The target is a bacterial PemK/MazF family toxin from a type II toxin-antitoxin system: MTLKYQPRTRAVLMCRFDGFNEPEMVKTRPVVILAKHKHNSKLVTVVPLSTTAPEKVCVHHHLLSSNPKPGEDKSKQVWAKCDMIYTLSTDRLELFSIRTRQGRQIANACIGEADFESIRDAVRAALSLHQPQSATVNNGALAQKL

The starting design is a 94-residue minibinder: SLRRAYRRAQRYFSRERSAREDRRGRRRLRRLLRRAAAALGISAGDSAEFLRLFDRLFDRYALEKRRSGFSEAASIFLIKYANIIRAIRRKAAQ

Predicted complex (target, then binder):
């Protein structure tokens, strides 16, 4: 089901990655909306979610506190791959649908604020942007900032 | 306080601990985080989310210690734990 609007930050949707080349994402996967595009309502920036644990866990990976996919076990492990940052068309996005007593219905999904902030920190690490503890100026300051 | 919670974690991860020590250390660090969040007025519901993040982080640390070695696993833990602490502070300021 194609979206009729630009989704909000923290929303979780299914995303088609057809047309990309391996080792890029090439399959349909859930994504978290990292940012809305300010000037083009048909664009968003996303990070993909995966149930497959990374072979090597790095700072740019985030294990969600719970599974955000509607109709699934909340305890299922879901990883955000925050080094795989995509700005792409909302035409690639689809809301979840779930089975209910009245038939299949659209389900909105989102992640919590704590998970979203963790994803933002992981993106920051992936892009080598202001690391709280890794910058030379801030090397000893992490505990002091807390 | 949140600073004390982070400094206690730094001390805990200053050396590799046994699996038995990790079970005890996890409980102590978790308790400190919970109490620091409560002292800042964080609701029980919001605290539960932060504590779930802590639990997943510690589970991952224990696994990665075996796979990739203590030093790298502890470094990643401390980075991610600091992020949780900052998220708690931001929540308390709302």
């Amino acid at each position: 089901m194609t979206l009729k609007y630009q989704p909000r930050t923290r929303a979780v949707l299914m995303c088609r990655f057809d047309g990309f080349n391996e080792p890029e994402m090439v399959k349909t996967r859930p994504v978290v909306i990292l940012a809305k595009h300010k000037h083009n309502s048909k664009l968003v920036t996303v990070v993909p979610l995966s149930t497959t644990a990374p072979e090597k866990v790095c700072v740019h990976h985030h294990l969600l506190s719970s599974n955000p996919k509607p109709g699934e076990d909340k305890s299922k492990q879901v990883w955000a791959k925050c080094d795989m940052i995509y700005t792409l068309s909302t035409d690639r996005l689809e809301l979840f649908s779930i089975r209910t007593r009245q038939g299949r219905q659209i389900a909105n999904a989102c992640i919590g604020e704590a998970d979203f902030e963790s994803i933002r920190d992981a993106v920051r690490a992936a892009l080598s942007l202001h690391q709280p503890q890794s910058a030379t100026v801030n090397n000893g300051a992490l505990a002091q900032k807390l | 306080s949140l600073r004390r919670a982070y400094r206690r974690a730094q001390r805990y991860f200053s050396r590799e601990r046994s699996a038995r020590e990790d079970r005890r250390g996890r409980r102590r660090l978790r308790r400190l985080l919970r109490r620091a969040a409560a002292a800042l007025g964080i609701s029980a519901g919001d605290s539960a989310e932060f504590l779930r993040l802590f639990d997943r982080l510690f589970d991952r640390y224990a696994l990665e210690k075996r796979r990739s070695g203590f030093s790298e696993a502890a470094s990643i833990f401390l980075i991610k734990y600091a992020n949780i602490i900052r998220a708690i502070r931001r929540k308390a300021a709302q």

The site combines a loop and strand running from target E55 to S65, the nearby W79, an acidic helix bearing E113, E117 and D121, and the C-terminal residues L142 to L146. Binder helices 3 and 4 cover most of it, and helix 1 meets the C-terminus. None of these binders has been made or assayed, so every structure and outcome is a prediction. Each round mutates the best design so far, called the baseline.

We begin with K80Y in helix 4. The lysine lies against target V59 and hydrogen-bonds to the backbone of V59 and H61. After the mutation, the binder is predicted to hold the target far more loosely than the baseline does. No reliable bound arrangement emerges, perhaps because a rigid ring cannot reach the backbone carbonyls as lysine's amine does.

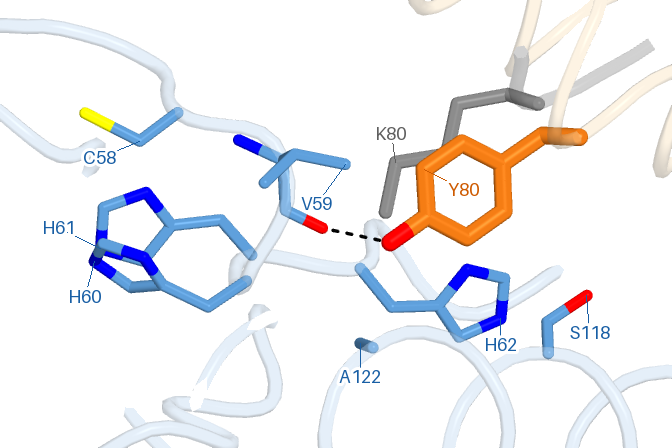
K80Y near target V59, H61 and H62, with the old side chain gray, the new one orange and target residues blue. Only one of the repeated predictions is pictured each time, with dashes for its possible hydrogen bonds; only those that persist from model to model count as bonds in the text.

Next is E64W in helix 3, where the glutamate rests on target V57. This is likely very detrimental to binding relative to the baseline. The binder's placement becomes uncertain, and the indole may be too bulky beside this loop.

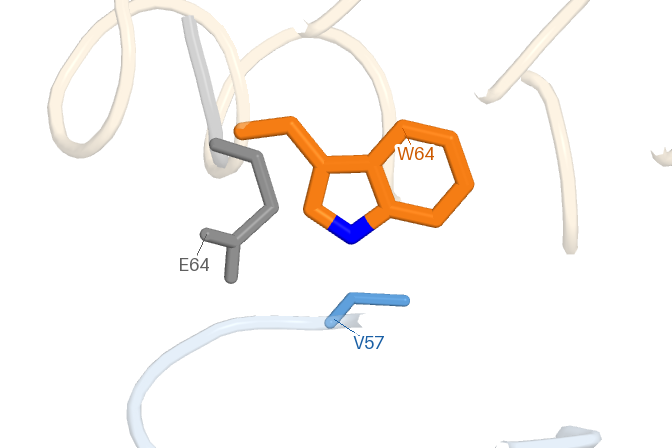
E64W beside target V57.

I85L alters a helix 4 residue touching the target's last residue, L146. Once it is made, the binder is expected to grip more tightly, and L85 joins the baseline. Leucine touches the same partner, so the contacts do not explain the gain, though its greater preference for helices may help.

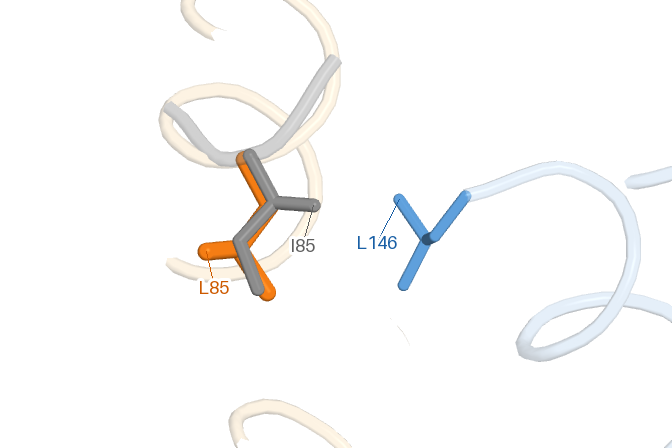
I85L beside target L146.

K91E reverses the charge of a helix 4 lysine that forms a salt bridge with target E113. The predicted hold is far looser than the baseline's. No dependable complex results, plausibly because an attractive pair becomes two repelling carboxylates.

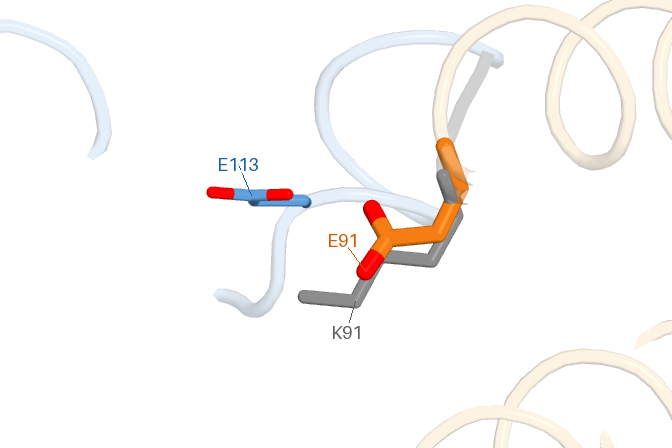
K91E beside target E113.

L51E changes a helix 3 leucine that makes no lasting contact with the target. The mutation is likely detrimental to binding. Glutamate makes none either, so any cause is probably indirect, such as poorer packing within the binder.

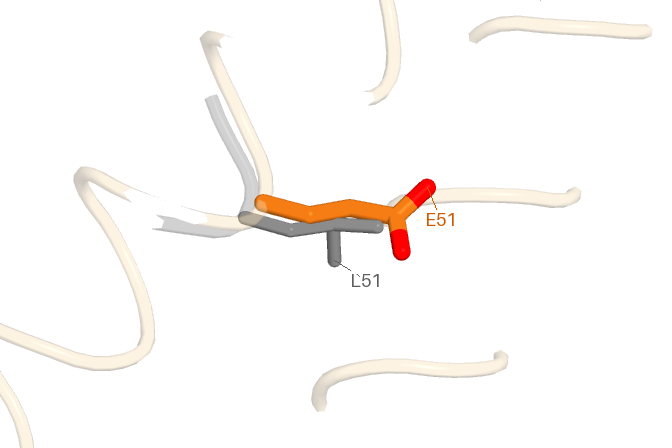
L51E, with no target residue near enough to draw.

L53M replaces a helix 3 leucine nestled against target S65 and A114. The binder is expected to grip far more loosely than the baseline. The model cannot place it with confidence, which suggests that compact, branched leucine fits here better than the longer methionine.

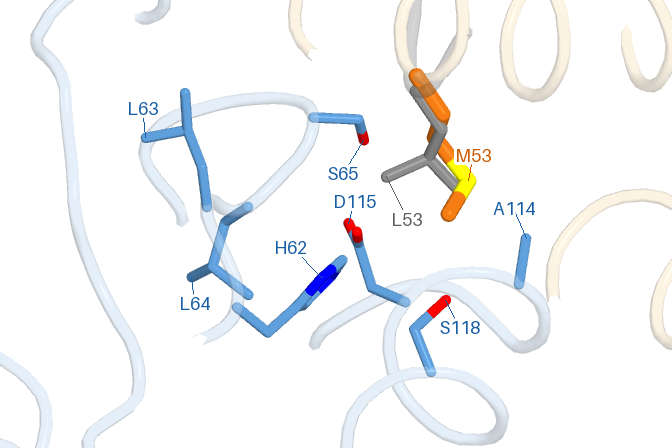
L53M among target L63, S65, A114 and S118.

E64D shortens the glutamate on target V57 by one carbon while keeping its charge. Afterward, the computed hold is far looser than the baseline's, so E64 stays. There is no trustworthy pose to show why so small a change costs so much in this design.

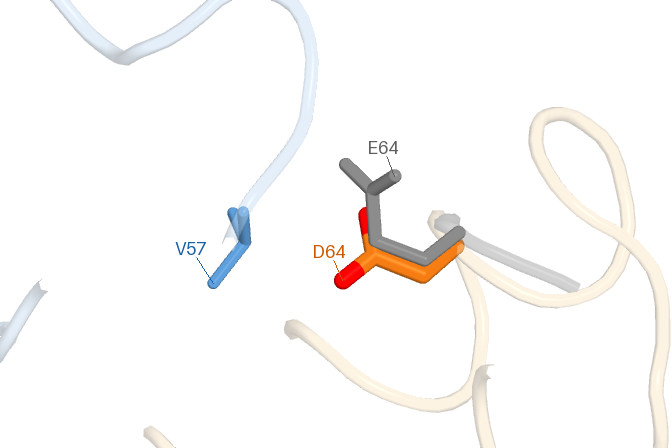
E64D beside target V57.

K80S puts a small polar residue in place of the lysine that bonds to the backbone of target V59 and H61. It is likely very harmful to binding. The bound arrangement is unresolved, and serine is presumably too short to span the gap.

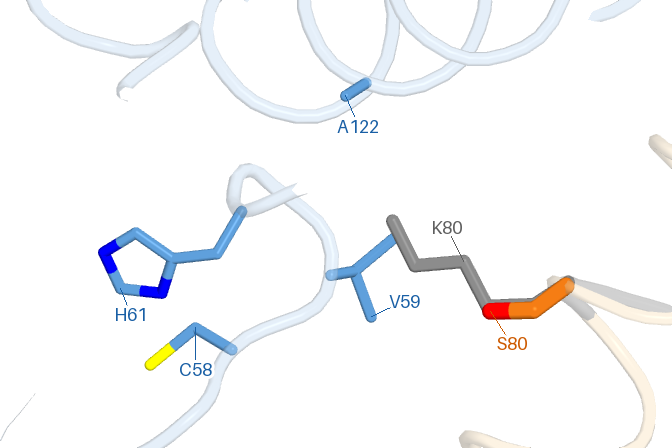
K80S laid onto the earlier design's pose, near target C58, V59 and H61.

R60M changes a helix 3 arginine that leans on target W79. With this mutation, the modelled grip is tighter, and M60 enters the baseline. Methionine touches both V57 and W79, and an uncharged, flexible chain probably suits this hydrophobic pair. Elsewhere, binder R67 gains a hydrogen bond to the backbone of target P54, while binder A87 and R90 stop packing against target E117.

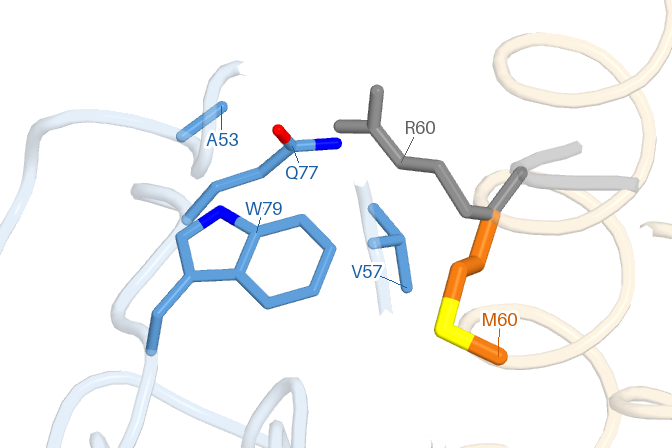
R60M near target V57 and W79.

E64D is now made in the M60 baseline, where the glutamate touches target V57 and hydrogen-bonds to its backbone. The binder is predicted to hold on more tightly, and D64 is carried forward. Aspartate keeps the V57 contact without the hydrogen bond. Binder L63 settles onto target V57 and W79, M60 shifts from V57 to target L63, and binder R52 leaves target S65. The two E64D variants differ only at position 60, so methionine may permit a repacking that arginine does not. A mutation's effect can depend on its neighbor one helical turn away.

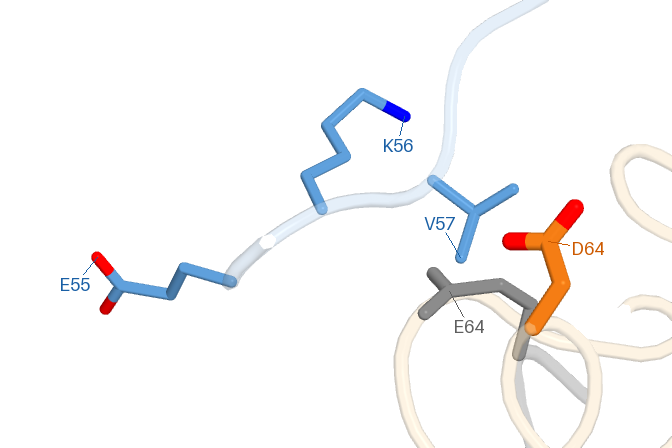
E64D near target E55, K56 and V57.

K80H substitutes an imidazole for the amine that reaches the backbone of target V59 and H61. Relative to the baseline, it is likely to impair binding severely. No convincing complex forms in the model. Histidine can donate hydrogen bonds, but it is shorter and mostly neutral, so reach and charge may both matter.

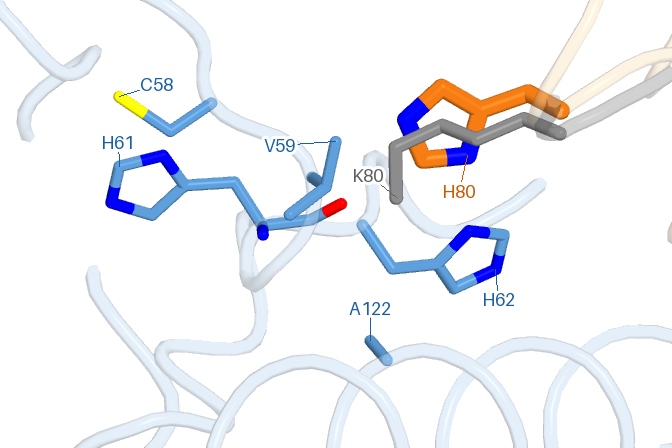
K80H near target V59, H61 and H62.

R56V removes a helix 3 arginine that lies across target L63 and S65 and hydrogen-bonds to the backbone of L64 and S75. The expected grip is far looser than the baseline's. Valine retains only the contact with target L63, and the lost hydrogen bonds are a likely cause.

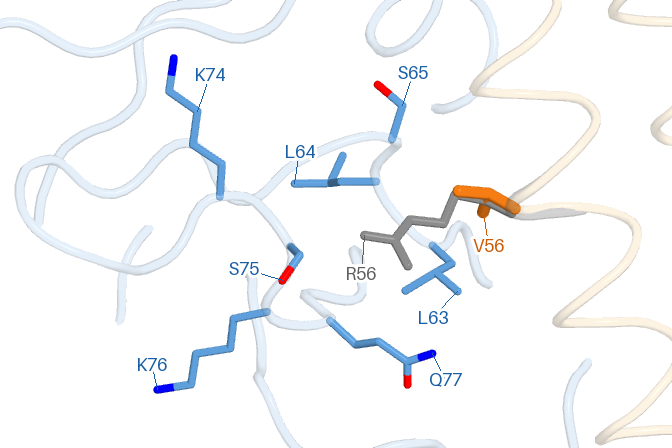
R56V near target L63, L64, S65 and S75.

E49L replaces a helix 3 glutamate that touches target A114 and bonds to its backbone, but also sits near the like-charged D115. The binder is predicted to hold on far more loosely, and its position becomes ill defined. The hydrogen bond, which leucine's side chain cannot make, apparently outweighs any relief from repulsion.

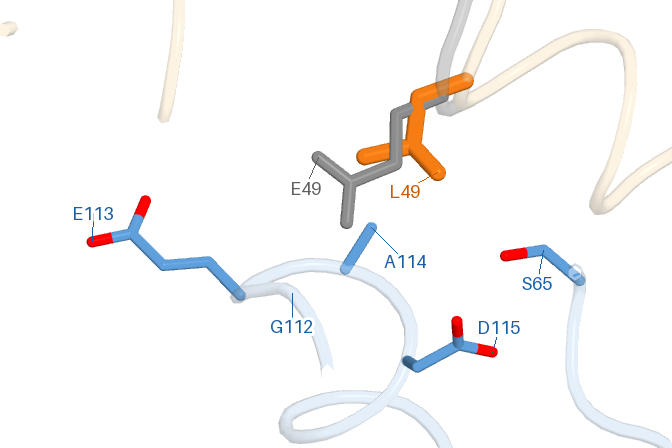
E49L near target E113, A114 and D115.

The next round pairs R56Y with D64V. The arginine contacts target L63 and S65 and the backbone of L64 and S75, and the aspartate touches V57. Together they are likely very detrimental to binding. Tyrosine lies along target L63 to S65 without the hydrogen bonds, while valine stays on V57. Binder M60 moves from target L63 to V57, binder L63 leaves V57, and binder Q10 meets target N139. The missing bonds echo R56V, though this round cannot separate the two mutations.

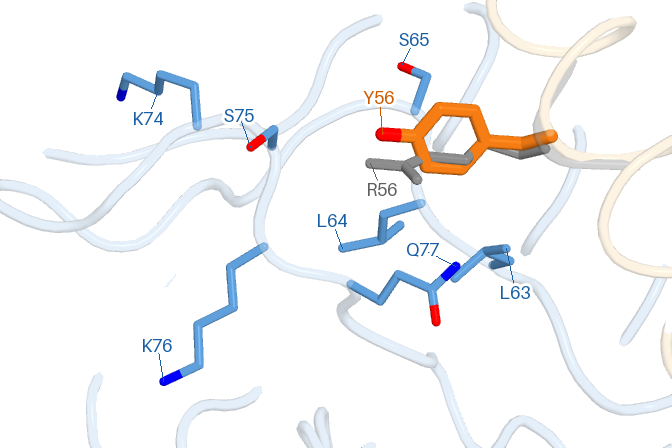
R56Y near target L63, L64, S65 and S75.

D64V is then paired with A87H. The aspartate touches target V57, and the helix 4 alanine has no persistent target partner. Once both are made, the binder is expected to grip more tightly, and both join the baseline. Valine keeps the V57 contact, while histidine rests against target E117 and hydrogen-bonds to D121. Binder M60 adds contacts with target V57 and H62, and binder L63 leaves V57. A donor facing the acidic helix and a nonpolar partner for V57 could each help, but neither is tested alone.

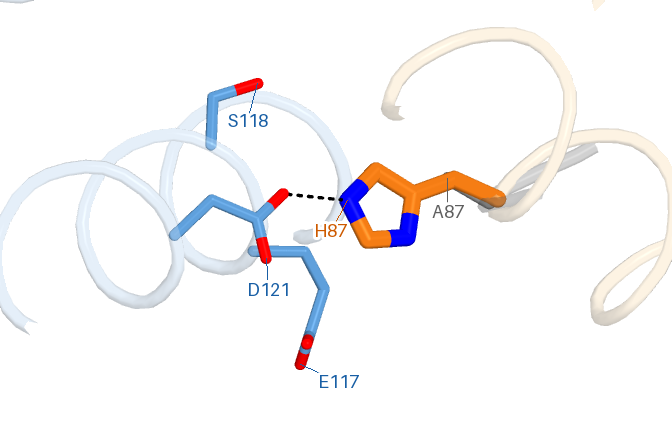
A87H near target E117, S118 and D121.

E72F and K80G change two helix 4 residues: the glutamate salt-bridged to target K56, and the lysine bonded to the backbone of V59 and H61. The predicted hold is far looser, so the baseline stands. No credible pose remains. Neither replacement can make those polar links, and glycine may also loosen the helix, but each mutation's share is unknown.

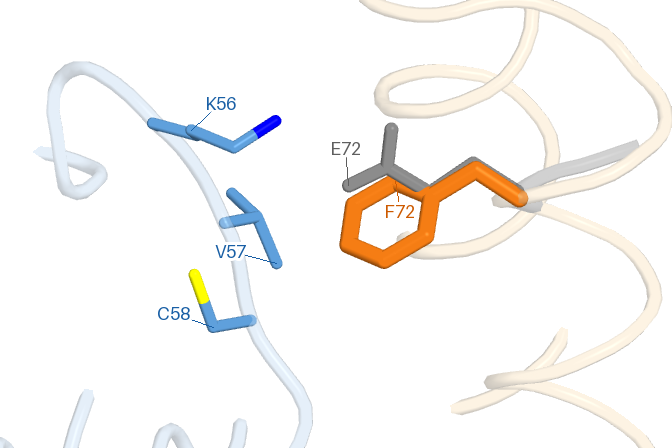
E72F laid onto the earlier design's pose, near target K56, V57 and C58.

The best design carries I85L, R60M, E64V and A87H, has a confidently modelled interface, and is predicted to bind far better than the start: SLRRAYRRAQRYFSRERSAREDRRGRRRLRRLLRRAAAALGISAGDSAEFLRLFDRLFDMYALVKRRSGFSEAASIFLIKYANILRHIRRKAAQ

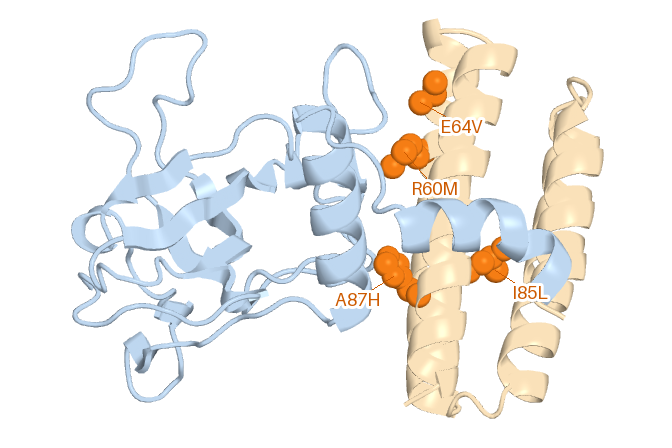
The final complex, with the target pale blue, the binder pale orange and side chains that differ from the start as orange spheres.

What does this target want? The predictions favor long polar side chains that reach its backbone: binder K80 at target V59 and H61, R56 at L64 and S75, and E49 at A114. They favor hydrophobic packing of the right shape, with binder L53 against target S65 and A114, and M60 against V57 and W79. Alongside M60, position 64 accepts a small residue, either aspartate or, together with H87, valine. Leucine is preferred to isoleucine at 85, although it has no steady target contact in the final complex.

Along the target's acidic helix, the favored design offers positive charges and hydrogen-bond donors: K91 for E113, R90 for E117, and R86 and H87 for D121. The predictions argue against replacing the backbone-binding side chains at 49, 56 and 80, and against glutamate at 91 or 51, methionine at 53 and tryptophan at 64. They also favor judging positions 60 and 64 together, since a mutation that fails beside one neighbor can help beside another.